The target is bacterial thioredoxin.

Target sequence: MSNDAIELTTDNFEAEVLESDLPVVVDFWAEWCGPCKALSPLVDELAAEYDGQVKVGKVDIDSNTHLANEHRIQAVPTLIFFHKGHVLRRLTGNVSRSQLEEMFEQLVEVAEEDEA

Starting binder sequence: GSKMKLKVTYKIGDKTYTLTGSFEESEEALKLIEEVLKKKPSRLKIIAVSNDEDDKDRVMDVLFDHGVRFYVDNKEDGDDFIFTFVVRPGFLQ

Here is the predicted structure of the unmutated complex.
């Protein structure tokens, strides 16, 4: 397991995501989801590349059913992009590396524009 | 040209069924999917081929309305989009 992506659960989601000083990308996944396994290494690579600029976490929807329901996760993989506790974007299904990198860059830009 | 082609594989009891079809309107393809969902199969896989990327969301809406969890995989093949939907094993019972 890369030390750059955080395991997110019902117990730590508020502190790690909603109260985060950094923008956060959350990867909702399931063990029975083949495309989730294909996406995971891309997410890990970007977590390392954007360390200190973007926080990345992963939620197993089967182990965190209440959390998944709160965010209306029925389809996996789903990526949700948070800034200051607000959802900025959702992507469902697999994405290319270039699409994902573009979304990370946009998230960084939004966070930087909020700095006076 | 074709609006949506489907391959639907589903299991009821010990038997596996495969349905294929080409539909000039996505609405007819969605009706087939809904008919299969009403049978409450224990396994369900849908492969949809379309030149309209929005058809992914149309199939997802049908699955969403039936309260199922599923994964979706997207591929492109020339001008076509290939969407694969697999419902969580055992979810429909």
């Amino acid at each position: 397991m890369s030390n750059d992506a955080i395991e997110l659960t019902t117990d730590n989601f508020e502190a790690e995501v909603l109260e985060s000083d950094l923008p956060v990308v959350v990867d909702f996944w399931a063990e029975w989801c083949g495309p989730c396994k294909a996406l995971s290494p891309l997410v890990d690579e970007l977590a390392a590349e954007y360390d200190g600029q973007v926080k990345v976490g992963k939620v197993d929807i089967d182990s965190n059913t209440h959390l998944a329901n709160e965010h209306r996760i029925q389809a996996v993989p789903t990526l949700i992009f948070f800034h200051k506790g607000h959802v900025l974007r959702r992507l469902t299904g697999n994405v290319s590396r270039s699409q994902l990198e573009e979304m990370f860059e946009q998230l960084v830009e939004v966070a930087e524009e909020d700095e006076a | 040209g074709s609006k949506m082609k489907l391959k639907v594989t589903y299991k009821i009891g010990d038997k596996t069924y495969t349905l294929t079809g080409s539909f000039e309107e996505s609405e007819e393809a969605l009706k087939l999917i809904e008919e299969v969902l009403k049978k409450k199969p224990s396994r369900l896989k849908i492969i949809a081929v379309s030149n309209d990327e929005d058809d992914k969301d149309r199939v997802m809406d049908v699955l969403f309305d039936h309260g199922v969890r599923f994964y979706v995989d997207n591929k492109e093949d020339g001008d076509d989009f290939i969407f694969t939907f697999v419902v969580r094993p055992g979810f429909l019972q």

Every structure and outcome here is a computer prediction, and none has been measured.

We begin with two swaps together, M60Q/N74S. The binder's Met60, in its second helix, rests against the target's Thr92, while Asn74, on its fourth strand, hydrogen-bonds to the backbone of the target's Asn94. The pair is predicted to weaken binding, so the starting binder remains the parent sequence. Gln60 only grazes the target's Ala75, and Ser74 finds no lasting partner. The binder's Lys56 and Val72 also lose contact with Thr92, and Val72 loses its backbone bond to the target's Val76. We cannot tell how the blame divides between the swaps.

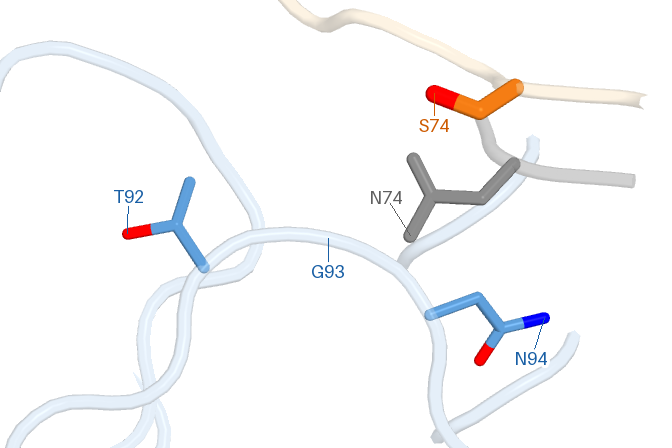
N74S beside the target's Thr92, Gly93 and Asn94, with the old side chain gray, the new one orange and target residues blue. Here and below, any dashes link polar atoms that lie close in one sampled model; the description keeps to bonds found in a majority of the models.

Next is R88K, in a binder loop. Arg88 lies against the target's Trp32 and forms a salt bridge with its Asp62. This design comes out ahead in the prediction and becomes the parent sequence. Lysine keeps both interactions, so the contacts alone do not explain the gain. Perhaps its slimmer tip fits more easily beside the tryptophan.

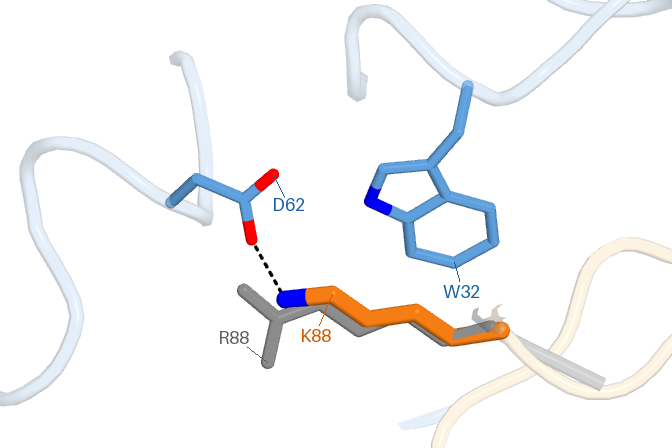
R88K with the target's Trp32 and Asp62.

Now consider F70V, on the fourth strand. The binder's Phe70 pairs backbone to backbone with the target's Gln74 and Val76, and packs against Ala75. The design scores below the parent sequence and is set aside. Val70 retains the Ala75 and Val76 contacts but loses the bond to Gln74, as does the binder's Val68, and other neighbors trade partners. Valine generally suits strands, which suggests that the phenyl ring itself helps hold this stretch in place.

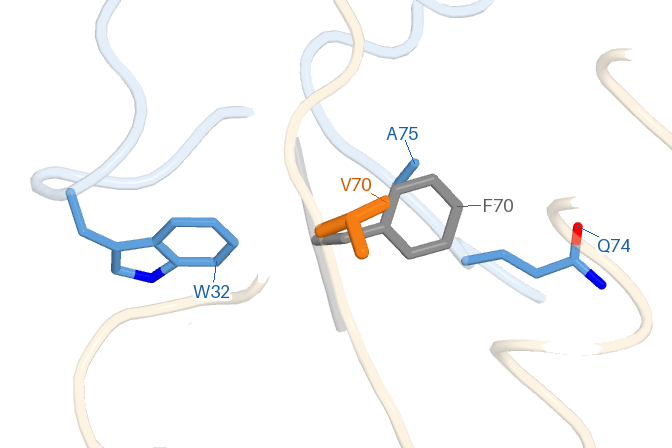
F70V with the target's Trp32, Gln74 and Ala75.

With M60A we change the helix position by itself. In the current parent sequence, Met60 just brushes the target's Thr92. The result is a poorer predicted binder, and methionine stays. Ala60 has no persistent contact with the target. Since so little contact is lost, the long, nonpolar methionine may also be supporting the binder's own packing.

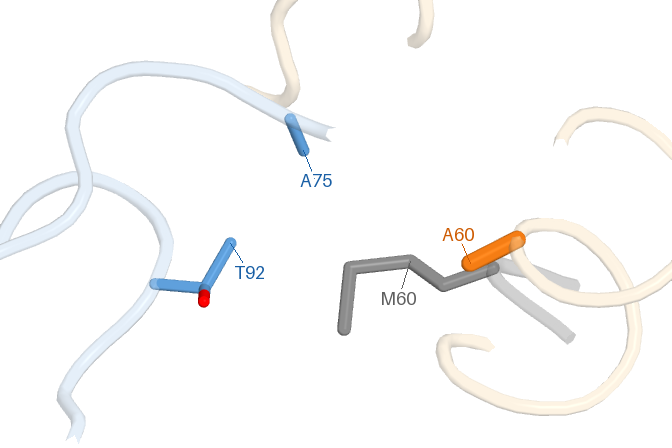
M60A with the target's Ala75 and Thr92.

K88V alters the binder lysine that touches the target's Trp32 and pairs with Asp62. This swap comes out behind in the prediction, so we keep lysine. Valine still reaches Trp32 but cannot form the salt bridge. The binder's Val68 and Arg69 lose hydrogen bonds too, although its Asn74 gains one. Both arginine and lysine offer Asp62 a positive charge, and losing that charge is the likely cost.

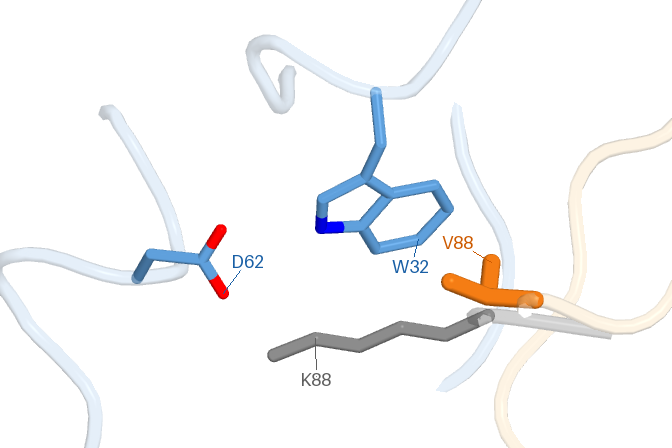
K88V with the target's Trp32 and Asp62.

F70D takes us back to the binder's Phe70, with its backbone bonds to the target's Gln74 and Val76 and its packing on Ala75. The swap is predicted to weaken binding greatly and is dropped. No reliable bound arrangement emerges, so there are no new contacts to read. Aspartate is a poor strand former, and stripping water from its charge would plausibly be costly in a place that accommodates a nonpolar ring.

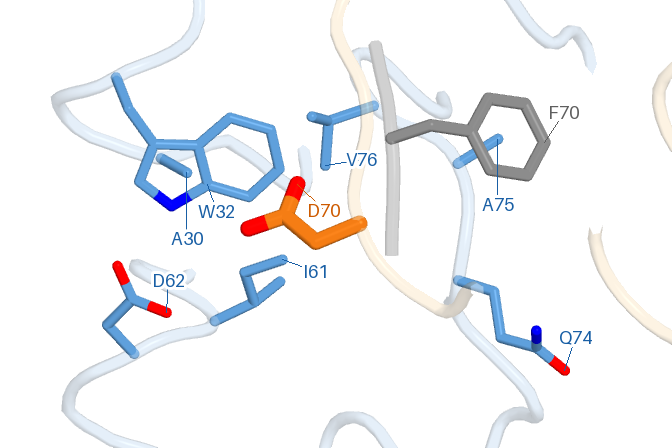
F70D laid onto the earlier design's pose, with the target's Trp32, Gln74, Ala75 and Val76 among the residues drawn.

One position earlier, in a binder loop, we have R69P. Arg69 packs against the target's Trp32 and Ile61, hydrogen-bonds to the Ile61 backbone and to Asn69, and forms a salt bridge with Asp62. The design scores about level with the parent sequence, which is retained. Proline keeps only the Trp32 contact. Apparently the arginine's polar network adds little on balance, or proline makes up for it by stiffening the loop.

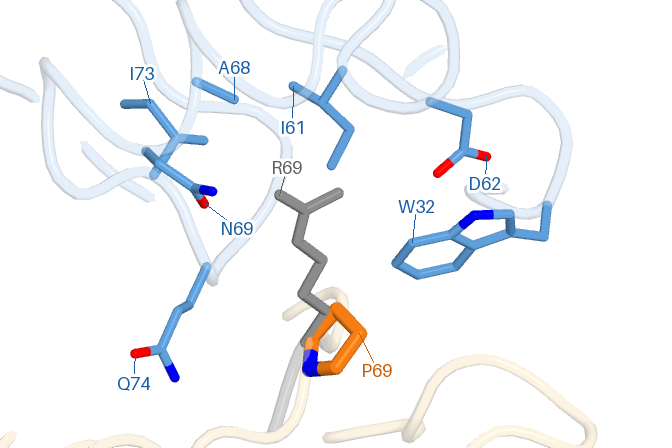
R69P with the target's Trp32, Ile61, Asp62 and Asn69 among the residues drawn.

Y71A changes a fourth-strand tyrosine of the binder that lies across the target's Trp32, Cys33, Pro35 and Val76. The design is a better predicted binder, and we carry it forward. Alanine gives up Val76 but still touches the other three. If a methyl group can reach them, the space is probably tight, and removing the ring may let the strand settle more comfortably.

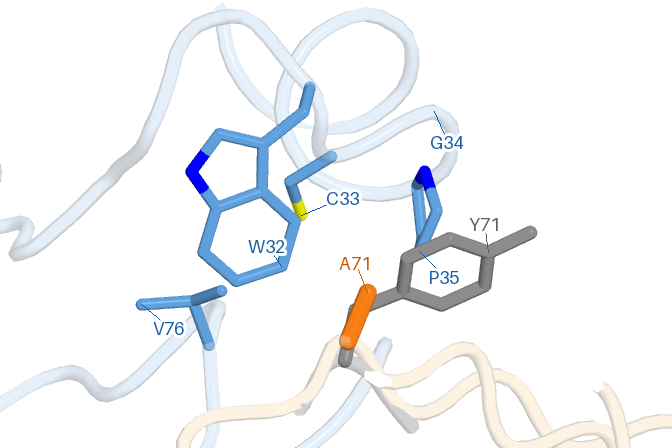
Y71A with the target's Trp32, Cys33, Gly34, Pro35 and Val76.

Farther along that strand comes K75G, at a binder lysine with no regular target contact. Predicted binding is essentially unchanged, and Lys75 stays. Glycine makes no contact either, and this position seems to tolerate the added flexibility.

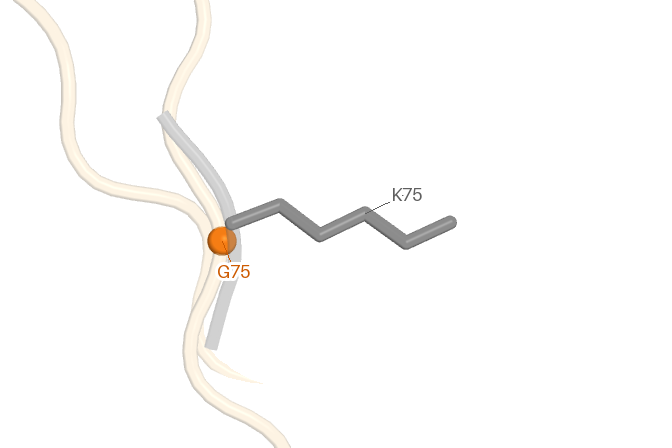
K75G, with no target residue close enough to be drawn.

L63D sits in the binder's second helix, where Leu63 only lightly touches the target's Gln74. It scores far below the parent sequence and is discarded. The model cannot place this binder with confidence. Such a faint contact hardly accounts for the drop. More likely, leucine helps pack the helix against the rest of the binder, and a charged aspartate, which also favors helices less, disturbs that support.

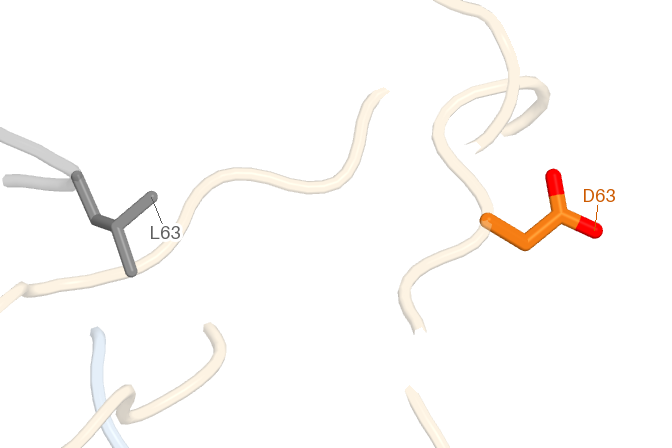
L63D laid onto the earlier design's pose, with no target residue near enough to show.

On the binder's fifth strand, D80I replaces an aspartate that has no sustained contact with thioredoxin. The prediction hardly moves, so the parent sequence stands. Isoleucine does not engage the target either, which probably explains why trading a charge for a nonpolar group matters so little.

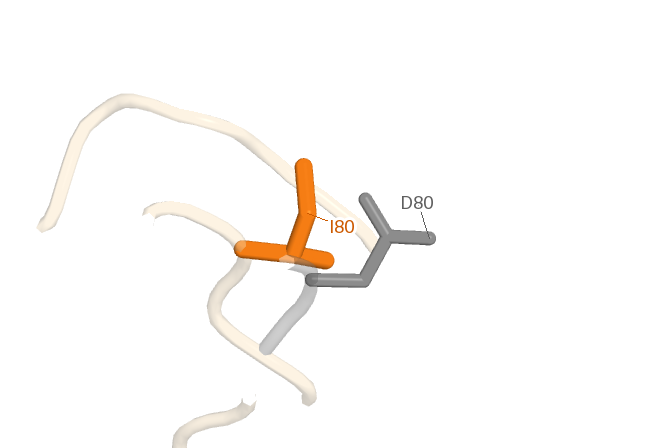
D80I, with no target residue within drawing range.

F70Y adds a hydroxyl to the binder ring that packs on the target's Ala75, at the residue whose backbone pairs with Gln74 and Val76. The design comes out behind in the prediction, and phenylalanine remains. Tyrosine preserves all of these contacts, so they offer no explanation. The hydroxyl may lack room or a hydrogen-bonding partner.

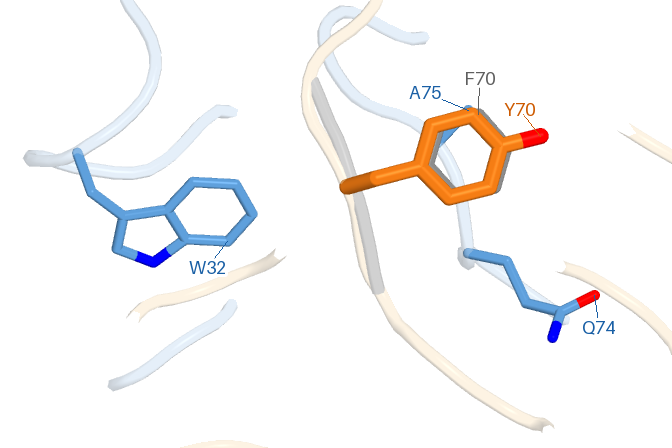
F70Y with the target's Trp32, Gln74 and Ala75.

F85K lies on the fifth strand, where the binder's Phe85 has no stable contact with the target. This swap is predicted to strengthen binding and joins the parent sequence. Lys85 also stays off the target, but contacts shift elsewhere. The binder's Val72 now packs on the target's Gly93, and its Asn74 gains a backbone hydrogen bond to Asn94. Meanwhile, the binder's Lys56 lets go of Thr92 and its Arg69 leaves Trp32. The benefit looks indirect, perhaps a small change in how the binder sits.

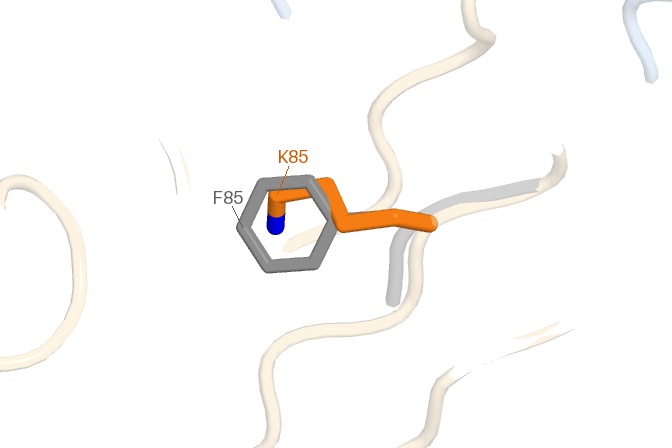
F85K, with no target residue close enough to appear.

F64I/R69K combines a helix swap with a loop swap. The binder's Phe64 packs against the target's Gln74 and Ala75. Its Arg69 now touches Gln74 and hydrogen-bonds to the target's Asn69 and to the backbone of Ile73. The design scores above the parent sequence and replaces it. Ile64 makes a backbone hydrogen bond to Gln74, while Lys69 lies against Trp32. As with proline, the arginine's polar bonds appear dispensable. The smaller side chains may fit better, but neither swap can be credited alone.

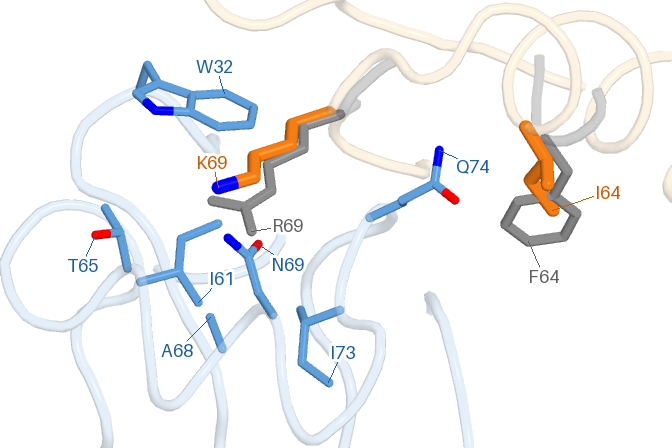
F64I/R69K with the target's Trp32, Asn69, Ile73 and Gln74 among the residues drawn.

A71H/D73F changes two fourth-strand residues. The binder's Ala71 touches the target's Trp32, Cys33 and Pro35, and its Asp73 packs on Pro35 and hydrogen-bonds to Asn94. This is a much poorer predicted binder, and neither swap is kept. No dependable complex is predicted. Crowding at position 71 would fit the earlier preference for alanine over tyrosine, but phenylalanine also adds bulk and cannot make the aspartate's side-chain hydrogen bonds, so either swap or both could be responsible.

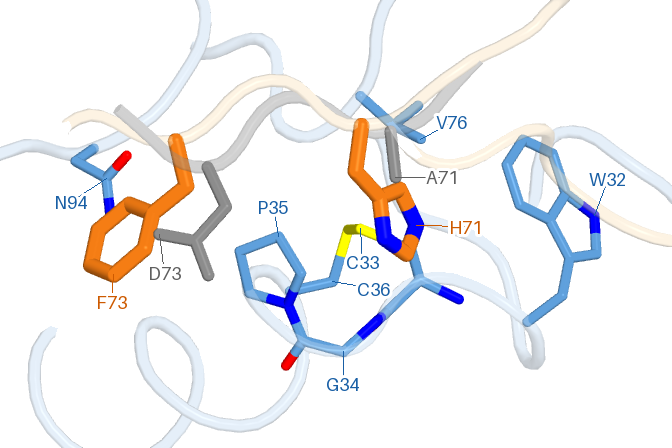
A71H/D73F laid onto the earlier design's pose, with the target's Trp32, Cys33, Pro35 and Asn94 among the residues drawn.

F70L puts leucine in place of the binder's Phe70, which packs on the target's Gln74 and Ala75 and shares backbone bonds with Gln74 and Val76. The design falls far behind in the prediction, and Phe70 is retained. Leucine yields no trustworthy binding geometry. Taken with valine, aspartate and tyrosine, this suggests that being nonpolar or aromatic is not enough, and that the site favors the particular shape of a plain phenyl ring.

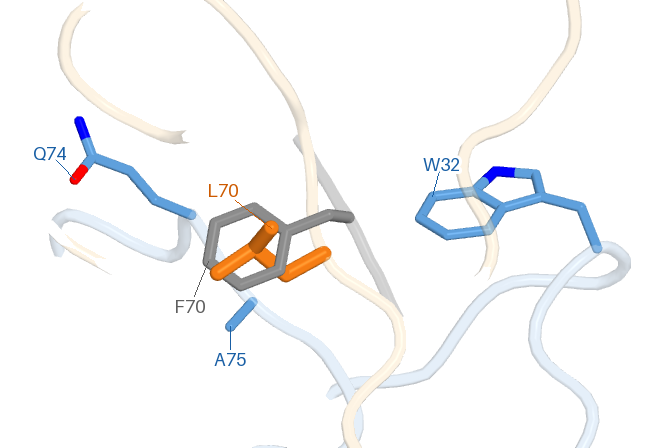
F70L with the target's Trp32, Gln74 and Ala75.

The best design overall is therefore the one reached with F64I/R69K, which carries F64I/R69K/Y71A/F85K/K88 in place of the original residues, the lysine at 88 coming from R88K. It is a far better predicted binder than the start, and its interface is modelled with confidence.

Final binder sequence: GSKMKLKVTYKIGDKTYTLTGSFEESEEALKLIEEVLKKKPSRLKIIAVSNDEDDKDRVMDVLIDHGVKFAVDNKEDGDDFIFTKVVKPGFLQ

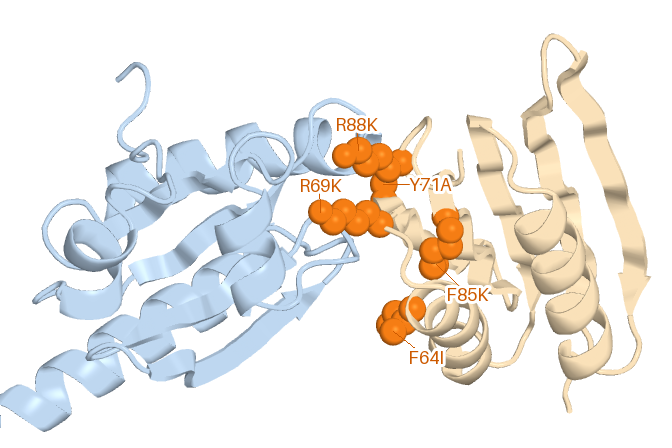
The whole final complex, with the target pale blue, the binder pale orange and side chains that differ from the start as orange spheres.

So what does thioredoxin want from a binder? The predictions favor a strand that pairs with the target's backbone, through binder Phe70 to Gln74 and Val76 and through binder Val72 to Val76. On one side, the binder's Ile64 and Val68 add backbone bonds to Gln74. On the other, its Asp73 and Asn74 hydrogen-bond to the target's Asn94.

Among side chains, the predictions favor phenylalanine at binder position 70 and a small residue at 71, facing the target's Trp32, Cys33 and Pro35. The binder's Lys69, Lys88 and Pro89 also gather against Trp32. Position 69 seems accommodating, whereas 88 does best with a positive charge for the target's Asp62, preferably lysine. Behind the interface, Met60, Leu63 and Lys85 are favored despite little direct contact, while binder positions 75 and 80 tolerate the swaps tried.

The predictions argue against replacing Phe70, adding bulk at 71 and 73 together, removing the charge at 88, shortening Met60 or putting an acid at 63. They also caution against judging a design by its contacts alone, since several residues here matter much more, or much less, than their contacts suggest.